The starting design is a nanobody that sets its three CDR loops against a largely helical face of the bacterial ribonuclease VapC.

Target sequence: MILVDTSAWIDFFRGRRPLAEMVQQSLEANQVAICGPVMTEILRGFKSEKERNVVLPLLEGCRFLSQPDRLWEDAGNCGFHLRRIGKTVKTLDLLIACYAMAHSATILTSDGDFALMKKAGLDIGILP

Starting nanobody: QVQLVETGGGLVQAGGSLRLSCAASGNTSRVLMMGWFRQAPGKQRELVAAIYFRTVTYYADSVKGRFTISRDNTKGSVYLQMNSLKPEDTAVYYCAAFFFREDEGLVAYWGRGTQVTVSS

Predicted complex (target, then binder):
């Protein structure tokens, strides 16, 4: 199960290799998951109703990950500990990482923040 | 740079079938989505069925189980098999192809449309 983050969705829509092809292959294999934070960013980022009407049906075909029981506390605590070692990570990326851990999903991303989180000890898988 | 031409529309009795064809010319490699939209008088254009990439399909709830979309990836042609047609399916049906262009965002090419009329 592959949790596609917002950066990978953007690369996909813009045809930017290599993530565009990886997202395409994951969609064709029916392996794509989406979480609330990612859905929120995509929905607010549509530039037109035309984009919404084309993209939204595709997202609705993905597996929607349920909110983890301790999402807010775990994300907040993770952000606190990262800051103490000199790393500042966006709140949405913390939330995405918590979804990935709770659902044992691998994160498909071009955002370097997830690699920083993994190096800092978060038990997350990252693609590529 | 892509041209789309629909054929196969017409008048049919309720319960009947039609097969719409969309001939594509130009470069259809890297298409994000090809699909069929419809517009009934006084209504907004709605997505009916789509193929994302080569194999990922979508159907509107109103047509699930009755309509089947398919694509010839070598020719770039798209087809819509419409079975068990209802008067509510009466509309102009448009073939569309959507591409992402880095400078322009999501760009659409549309056919001229073909009329489908389902009589009771």
């Amino acid at each position: 199960m592959i949790l596609v983050d917002t950066s990978a969705w953007i690369d996909f829509f813009r045809g930017r290799r290599p993530l565009a092809e990886m997202v395409q292959q994951s969609l064709e294999a029916n392996q794509v998951a989406i979480c609330g934070p990612v859905m929120t960013e995509i929905l607010r980022g549509f530039k037109s109703e035309k984009e919404r009407n084309v993209v939204l049906p595709l997202l609705e075909g993905c597996r929607f990950l349920s909110q983890p029981d301790r999402l807010w506390e775990d994300a907040g605590n993770c952000g606190f500990h990262l800051r103490r070692i000199g790393k500042t990570v966006k709140t949405l990326d913390l939330l995405i990482a918590c979804y990935a851990m709770a659902h044992s999903a691998t994160i498909l991303t071009s955002d370097g923040d997830f690699a920083l989180m993994k190096k800092a000890g978060l038990d997350i898988g990252i693609l590529p | 740079q892509v041209q789309l031409v629909e054929t196969g529309g017409g008048l049919v009795q309720a319960g009947g079938s039609l097969r719409l064809s969309c001939a594509a010319s130009g470069n259809t490699s890297r298409v994000l989505m090809m699909g069929w939209f419809r517009q009934a008088p006084g209504k907004q254009r709605e997505l009916v069925a789509a193929i994302y990439f080569r194999t990922v399909t979508y159907y509107a709830d109103s047509v699930k189980g009755r309509f089947t979309i398919s694509r010839d990836n070598t020719k770039g042609s798209v087809y819509l098999q419409m079975n068990s047609l209802k008067p509510e399916d009466t509309a102009v049906y448009y073939c569309a192809a959507f591409f992402f262009r880095e400078d322009e965002g999501l760009v659409a090419y549309w056919g001229r449309g073909t009329q489908v009329t389902v009589s009771s």

Numbering runs sequentially along each chain, not by an antibody scheme, and residues are the nanobody's unless marked as the target's. M33, Y52, F98 and L106 gather around target V54, while L47 and Y58 meet target P57. F53 rests against target F12 and Q24, V56 against target L27, and F100 against target F13 and R14.

Every structure and outcome here is predicted, not measured. Each variant is built on and compared with the incumbent, the best design so far.

## Polar residues at 52, 55 and 98

What does Y52→K/T55→N/F98→N do? It underperforms badly in silico. Y52 hydrogen-bonds to the backbone of target V54 and touches target L58, F98 also meets target V54, and T55 grazes target E28. The variant has no reliable pose, perhaps because polar side chains cover this greasy patch poorly.

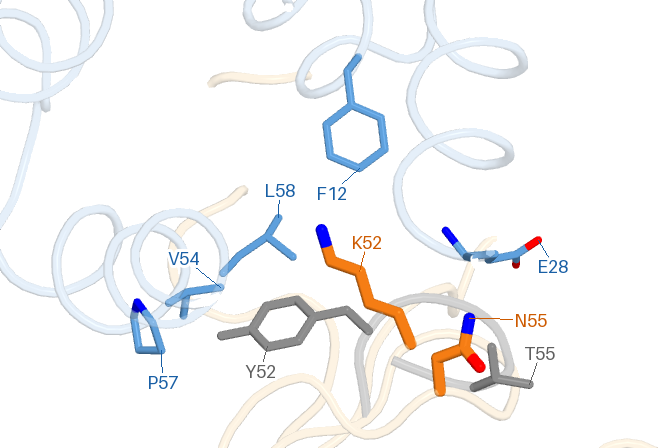
Y52→K/T55→N overlaid on the incumbent's pose near target E28, V54 and L58, with old side chains gray, new ones orange and target residues blue. These views use one predicted model apiece and draw its polar contacts as dashes; some don't hold up in repeat predictions, and the text doesn't count them.

## Positive charges in CDR2

How does Y52→K/T55→R fare? It underperforms the incumbent. Arginine could in principle pair with target E28, but no dependable pose emerges to show it, and lysine lacks tyrosine's flat packing surface.

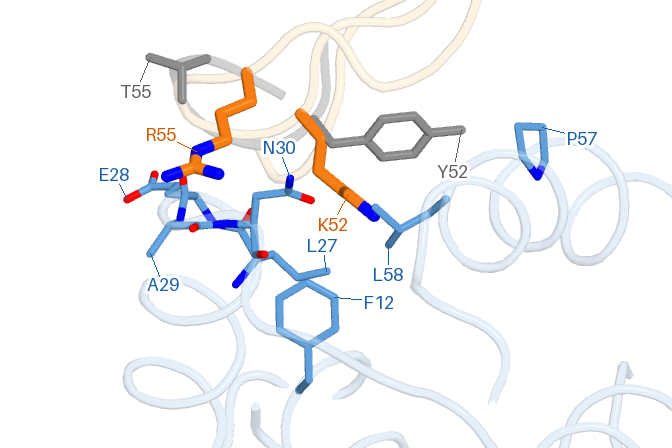
Y52→K/T55→R overlaid on the incumbent's pose near target E28, P57 and L58.

## Rearranging the rings

What about F53→I/F98→Y/A108→F? In silico, it underperforms. The edits alter the side chains touching target F12, Q24 and V54, and add bulk where A108 has no stable contact. With the new placement uncertain, no single edit can be blamed.

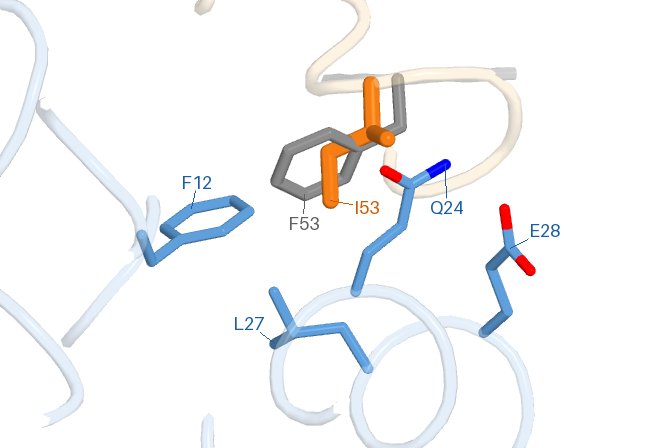
F53→I beside target F12, Q24 and L27.

## Leucines at 52 and 53

How does Y52→L/F53→L compare? It underperforms by a wide margin, with no trustworthy pose. Leucine remains hydrophobic but cannot supply Y52's hydrogen bond, which suggests that greasiness alone is not enough here.

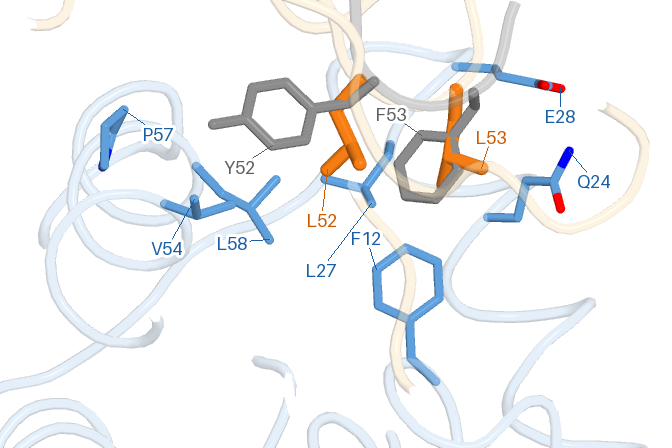
Y52→L/F53→L among target F12, Q24, V54 and L58.

## Alanine at 31, histidine at 98

What follows from V31→A/F98→H? The variant roughly ties, so the incumbent stays. Position 31 makes no lasting contact either way, and histidine's ring meets target V54 as phenylalanine's does. Elsewhere, F53 reaches target G15 and T55 hydrogen-bonds to target Q24, gains possibly offset by R54 approaching the like-charged target R17.

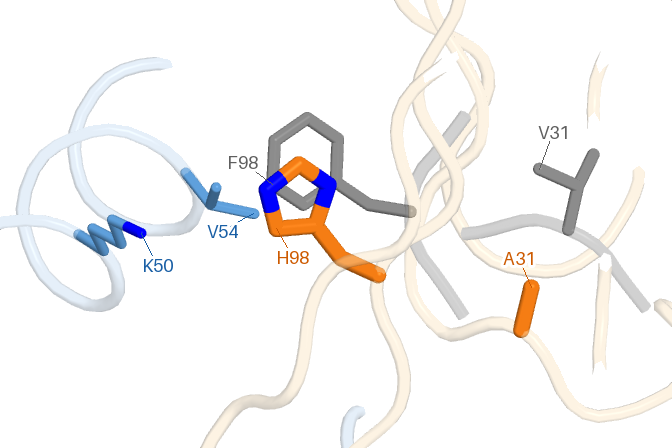
V31→A/F98→H with target K50 and V54.

## Methionine and glutamate in CDR3

Where does F98→M/F100→E land? It underperforms in silico. The original rings lie against target V54, F13 and R14, whereas their replacements cannot be placed with confidence. Any attraction between glutamate and target R14 apparently fails to make up for them.

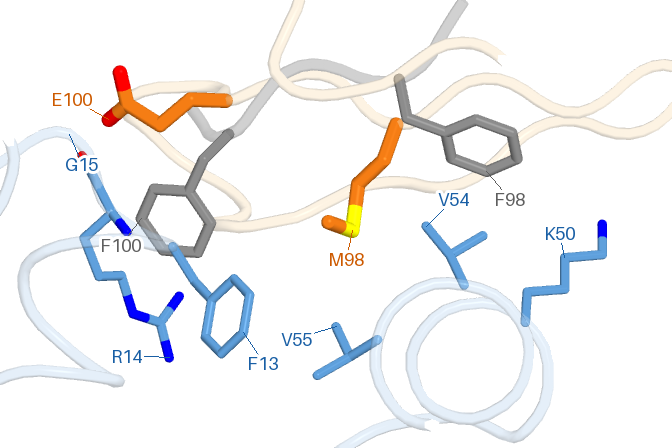
F98→M/F100→E near target F13, R14 and V54.

## Smaller side chains in CDR2

What happens with Y52→S/F53→L/Y58→G? It underperforms heavily and finds no clear pose. The rings covering target F12, V54, P57 and L58 go at once, probably stripping away much of CDR2's packing surface.

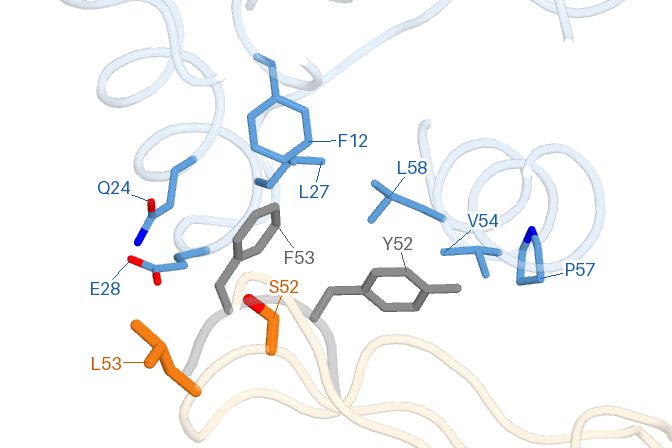
Y52→S/F53→L overlaid on the incumbent's pose near target F12, V54 and L58.

## Related residues at 32, 52 and 58

How does L32→I/Y52→H/Y58→F do? It falls far below the incumbent, leaving its placement unresolved. Beforehand, L32 only brushes target V54 and Y58 leans on target P57. Histidine may be too short to keep Y52's hydrogen bond, though that edit is not isolated.

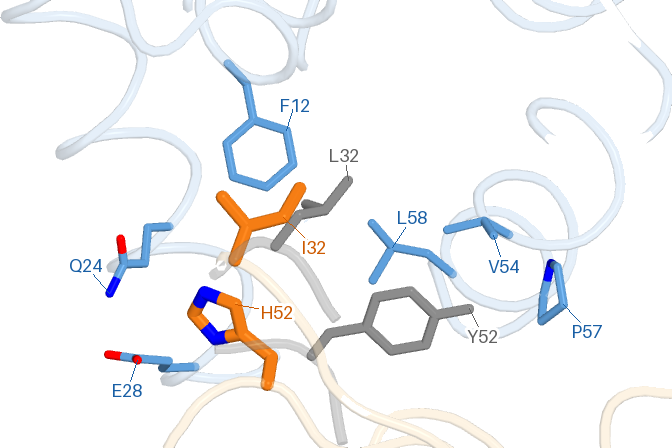
L32→I/Y52→H overlaid on the incumbent's pose near target F12, V54 and L58.

## Isoleucine at 100, arginine at 106

And F100→I/L106→R? This pair underperforms severely, with no credible pose. It removes the ring against target F13 and R14, and puts a charge where L106 meets target E51 and V54. Either change could disrupt packing.

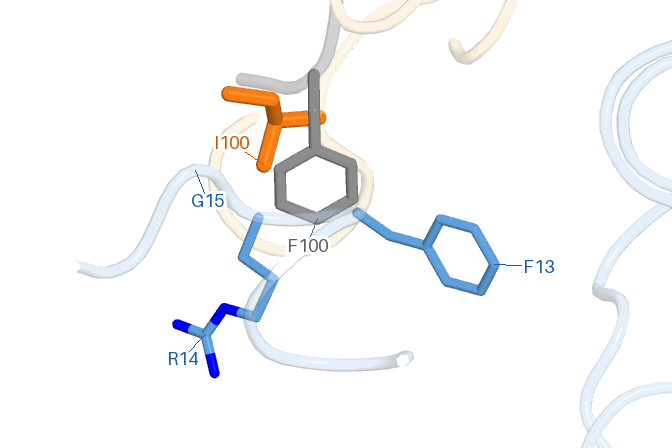
F100→I beside target F13, R14 and G15.

## Leucine at 98, lysine at 106

What comes of F98→L/L106→K? In silico, it underperforms sharply. Both original residues touch target V54, and the variant has no settled position. Lysine might suit target E51, but the nearby target K50 could repel it.

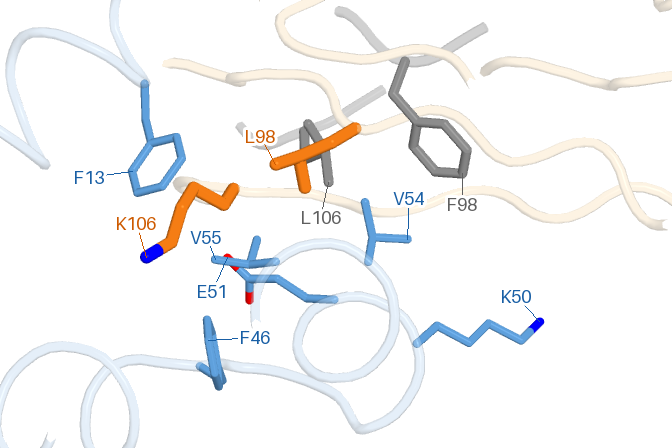
F98→L/L106→K near target K50, E51 and V54.

## Leucine at 52, tryptophan at 100

How does Y52→L/F100→W turn out? It greatly underperforms. Without a reliable pose, tryptophan's fit against target F13 and R14 is unknown. The earlier variant with Y52→L also drops steeply, making the lost tyrosine a plausible cause.

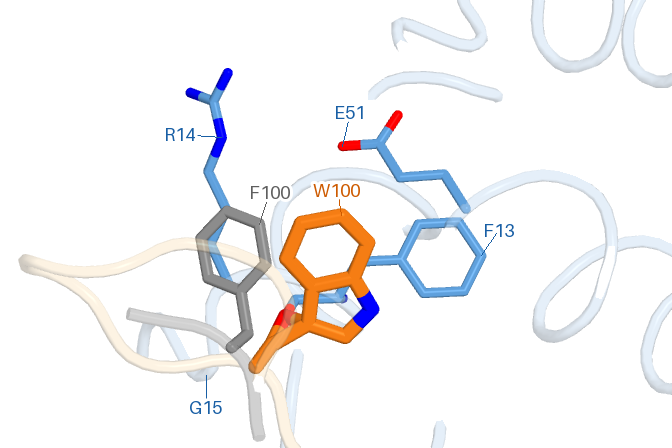
F100→W beside target F13, R14 and E51.

## Serine at 55, phenylalanine at 106

What does T55→S/L106→F bring? It outperforms in silico and becomes the incumbent. Serine grazes target E28 just as threonine does. F106 keeps the contacts with target E51 and V54 and adds target K50, so broader packing may explain the gain, although the edits are not separated.

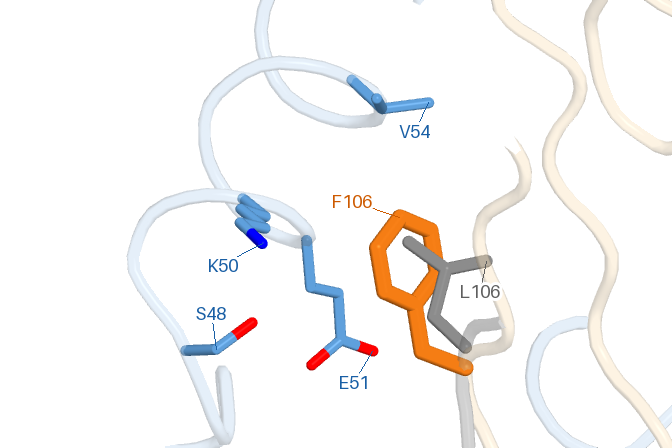
L106→F against target K50, E51 and V54.

## Phenylalanine at 32, leucine at 106

How does L32→F/F106→L fare? It outperforms the incumbent and replaces it, carrying F32 and S55 forward. Where L32 only skims the surface, F32 nestles against target F12, F13, V54 and V55, plausibly filling a hydrophobic hollow. The restored L106 still touches target K50, E51 and V54, and adds backbone hydrogen bonds with the lysine and glutamate.

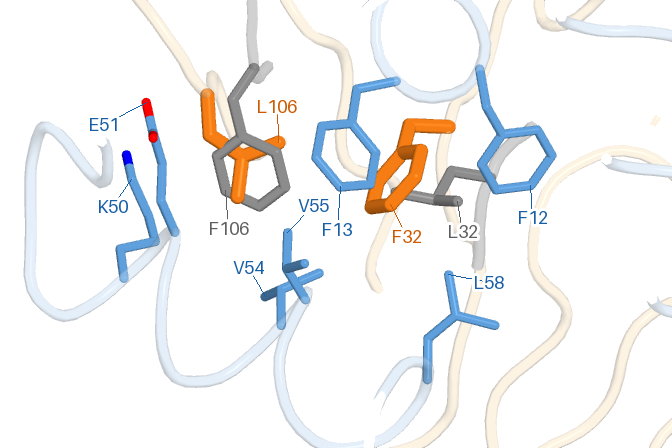
L32→F/F106→L among target F12, F13, K50, E51 and V54.

## Shifting polar groups

What is the effect of F32→Y/Y52→F/F53→N? The variant underperforms drastically and has no convincing pose. It adds a hydroxyl in the hydrophobic hollow, removes the one suited to bonding with target V54's backbone, and replaces the ring against target F12 and G15. Any of these could contribute.

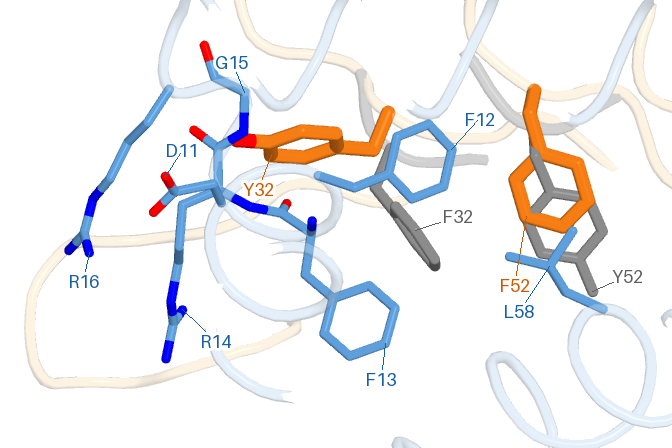
F32→Y/Y52→F overlaid on the incumbent's pose near target F12, F13 and L58.

## Isoleucine at 56, aspartate at 108

Where does V56→I/A108→D stand? It comes out about level, and the incumbent is kept. I56 extends valine's contact with target L27 to target Q24 and E28, while D108 turns a glancing touch on target K50 into a salt bridge. These added contacts do not explain the unchanged result.

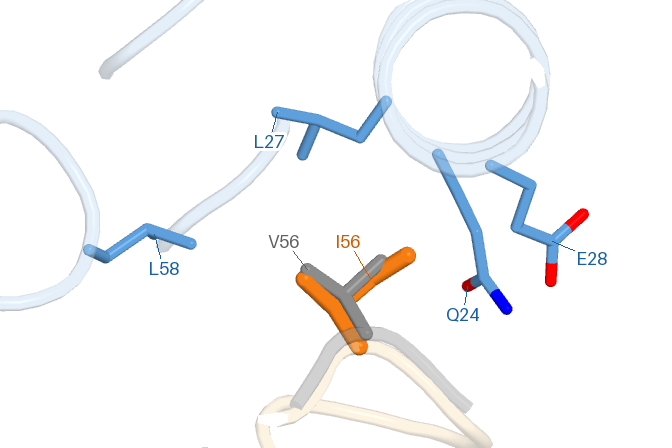
V56→I beside target Q24, L27 and E28.

## The same pair with glycine at 53

What does F53→G/V56→I/A108→D do? It outperforms by a wide margin in silico, and all three edits are kept. I56 meets target L27 and E28, and D108 again pairs with target K50. Since those two edits alone only tie, F53→G makes the difference in this setting.

Glycine gives up the ring's packing against target F12 and G15, barely reaching the target. Meanwhile, F32 gains target L58, E102 forms a salt bridge with target R14, and Y52 loses its packing against target V54. Less bulk or a more flexible backbone may let the loops settle differently.

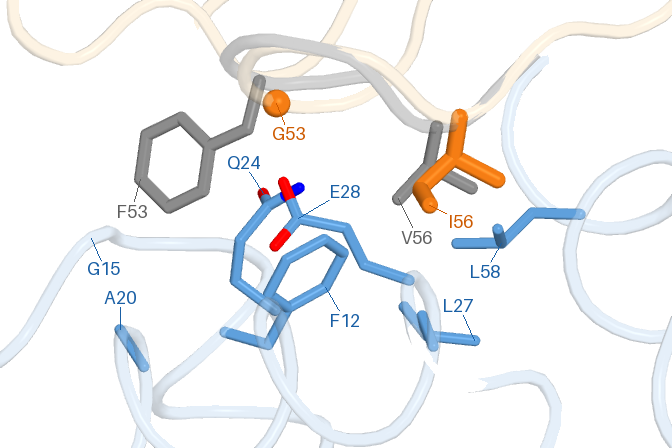
F53→G/V56→I near target F12, Q24, L27 and E28.

## What the predictions favor

The best design overall carries L32→F/F53→G/T55→S/V56→I/A108→D. It far outperforms the start in silico, with a confidently predicted interface.

Final sequence: QVQLVETGGGLVQAGGSLRLSCAASGNTSRVFMMGWFRQAPGKQRELVAAIYGRSITYYADSVKGRFTISRDNTKGSVYLQMNSLKPEDTAVYYCAAFFFREDEGLVDYWGRGTQVTVSS

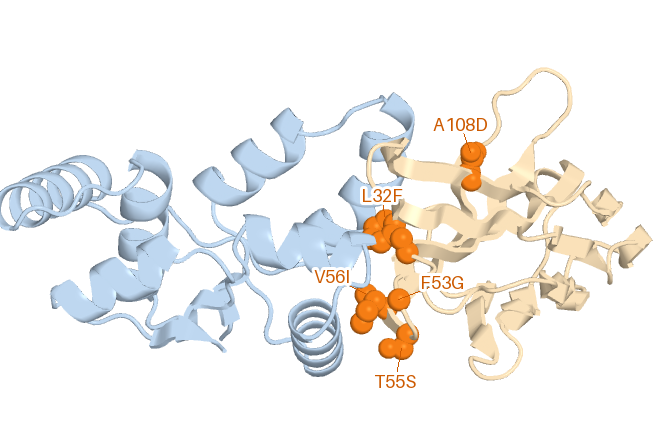
The final complex, with the target pale blue, the nanobody pale orange and side chains that differ from the start as orange spheres.

The predictions favor a hydrophobic, largely aromatic center. F32 covers target F12, F13, V54, V55 and L58, and Y52 hydrogen-bonds to target V54's backbone. F100 lies against target F13 and R14, and Y58 against target P57. M33, a ring at 98 and leucine or phenylalanine at 106 surround target V54.

Around that center, they favor complementary charges: R54 with target E21 and E28, E102 with target R14 and R16, and D108 with target K50. S55 hydrogen-bonds to target E28, and glycine is preferred to phenylalanine at 53, at least alongside I56 and D108.

They disfavor variants that replace Y52 or F100 or put a positive charge at 106, though each such edit comes bundled with others. They also caution against trusting added contacts alone, since a new salt bridge can leave a design level while removing a side chain can improve it greatly.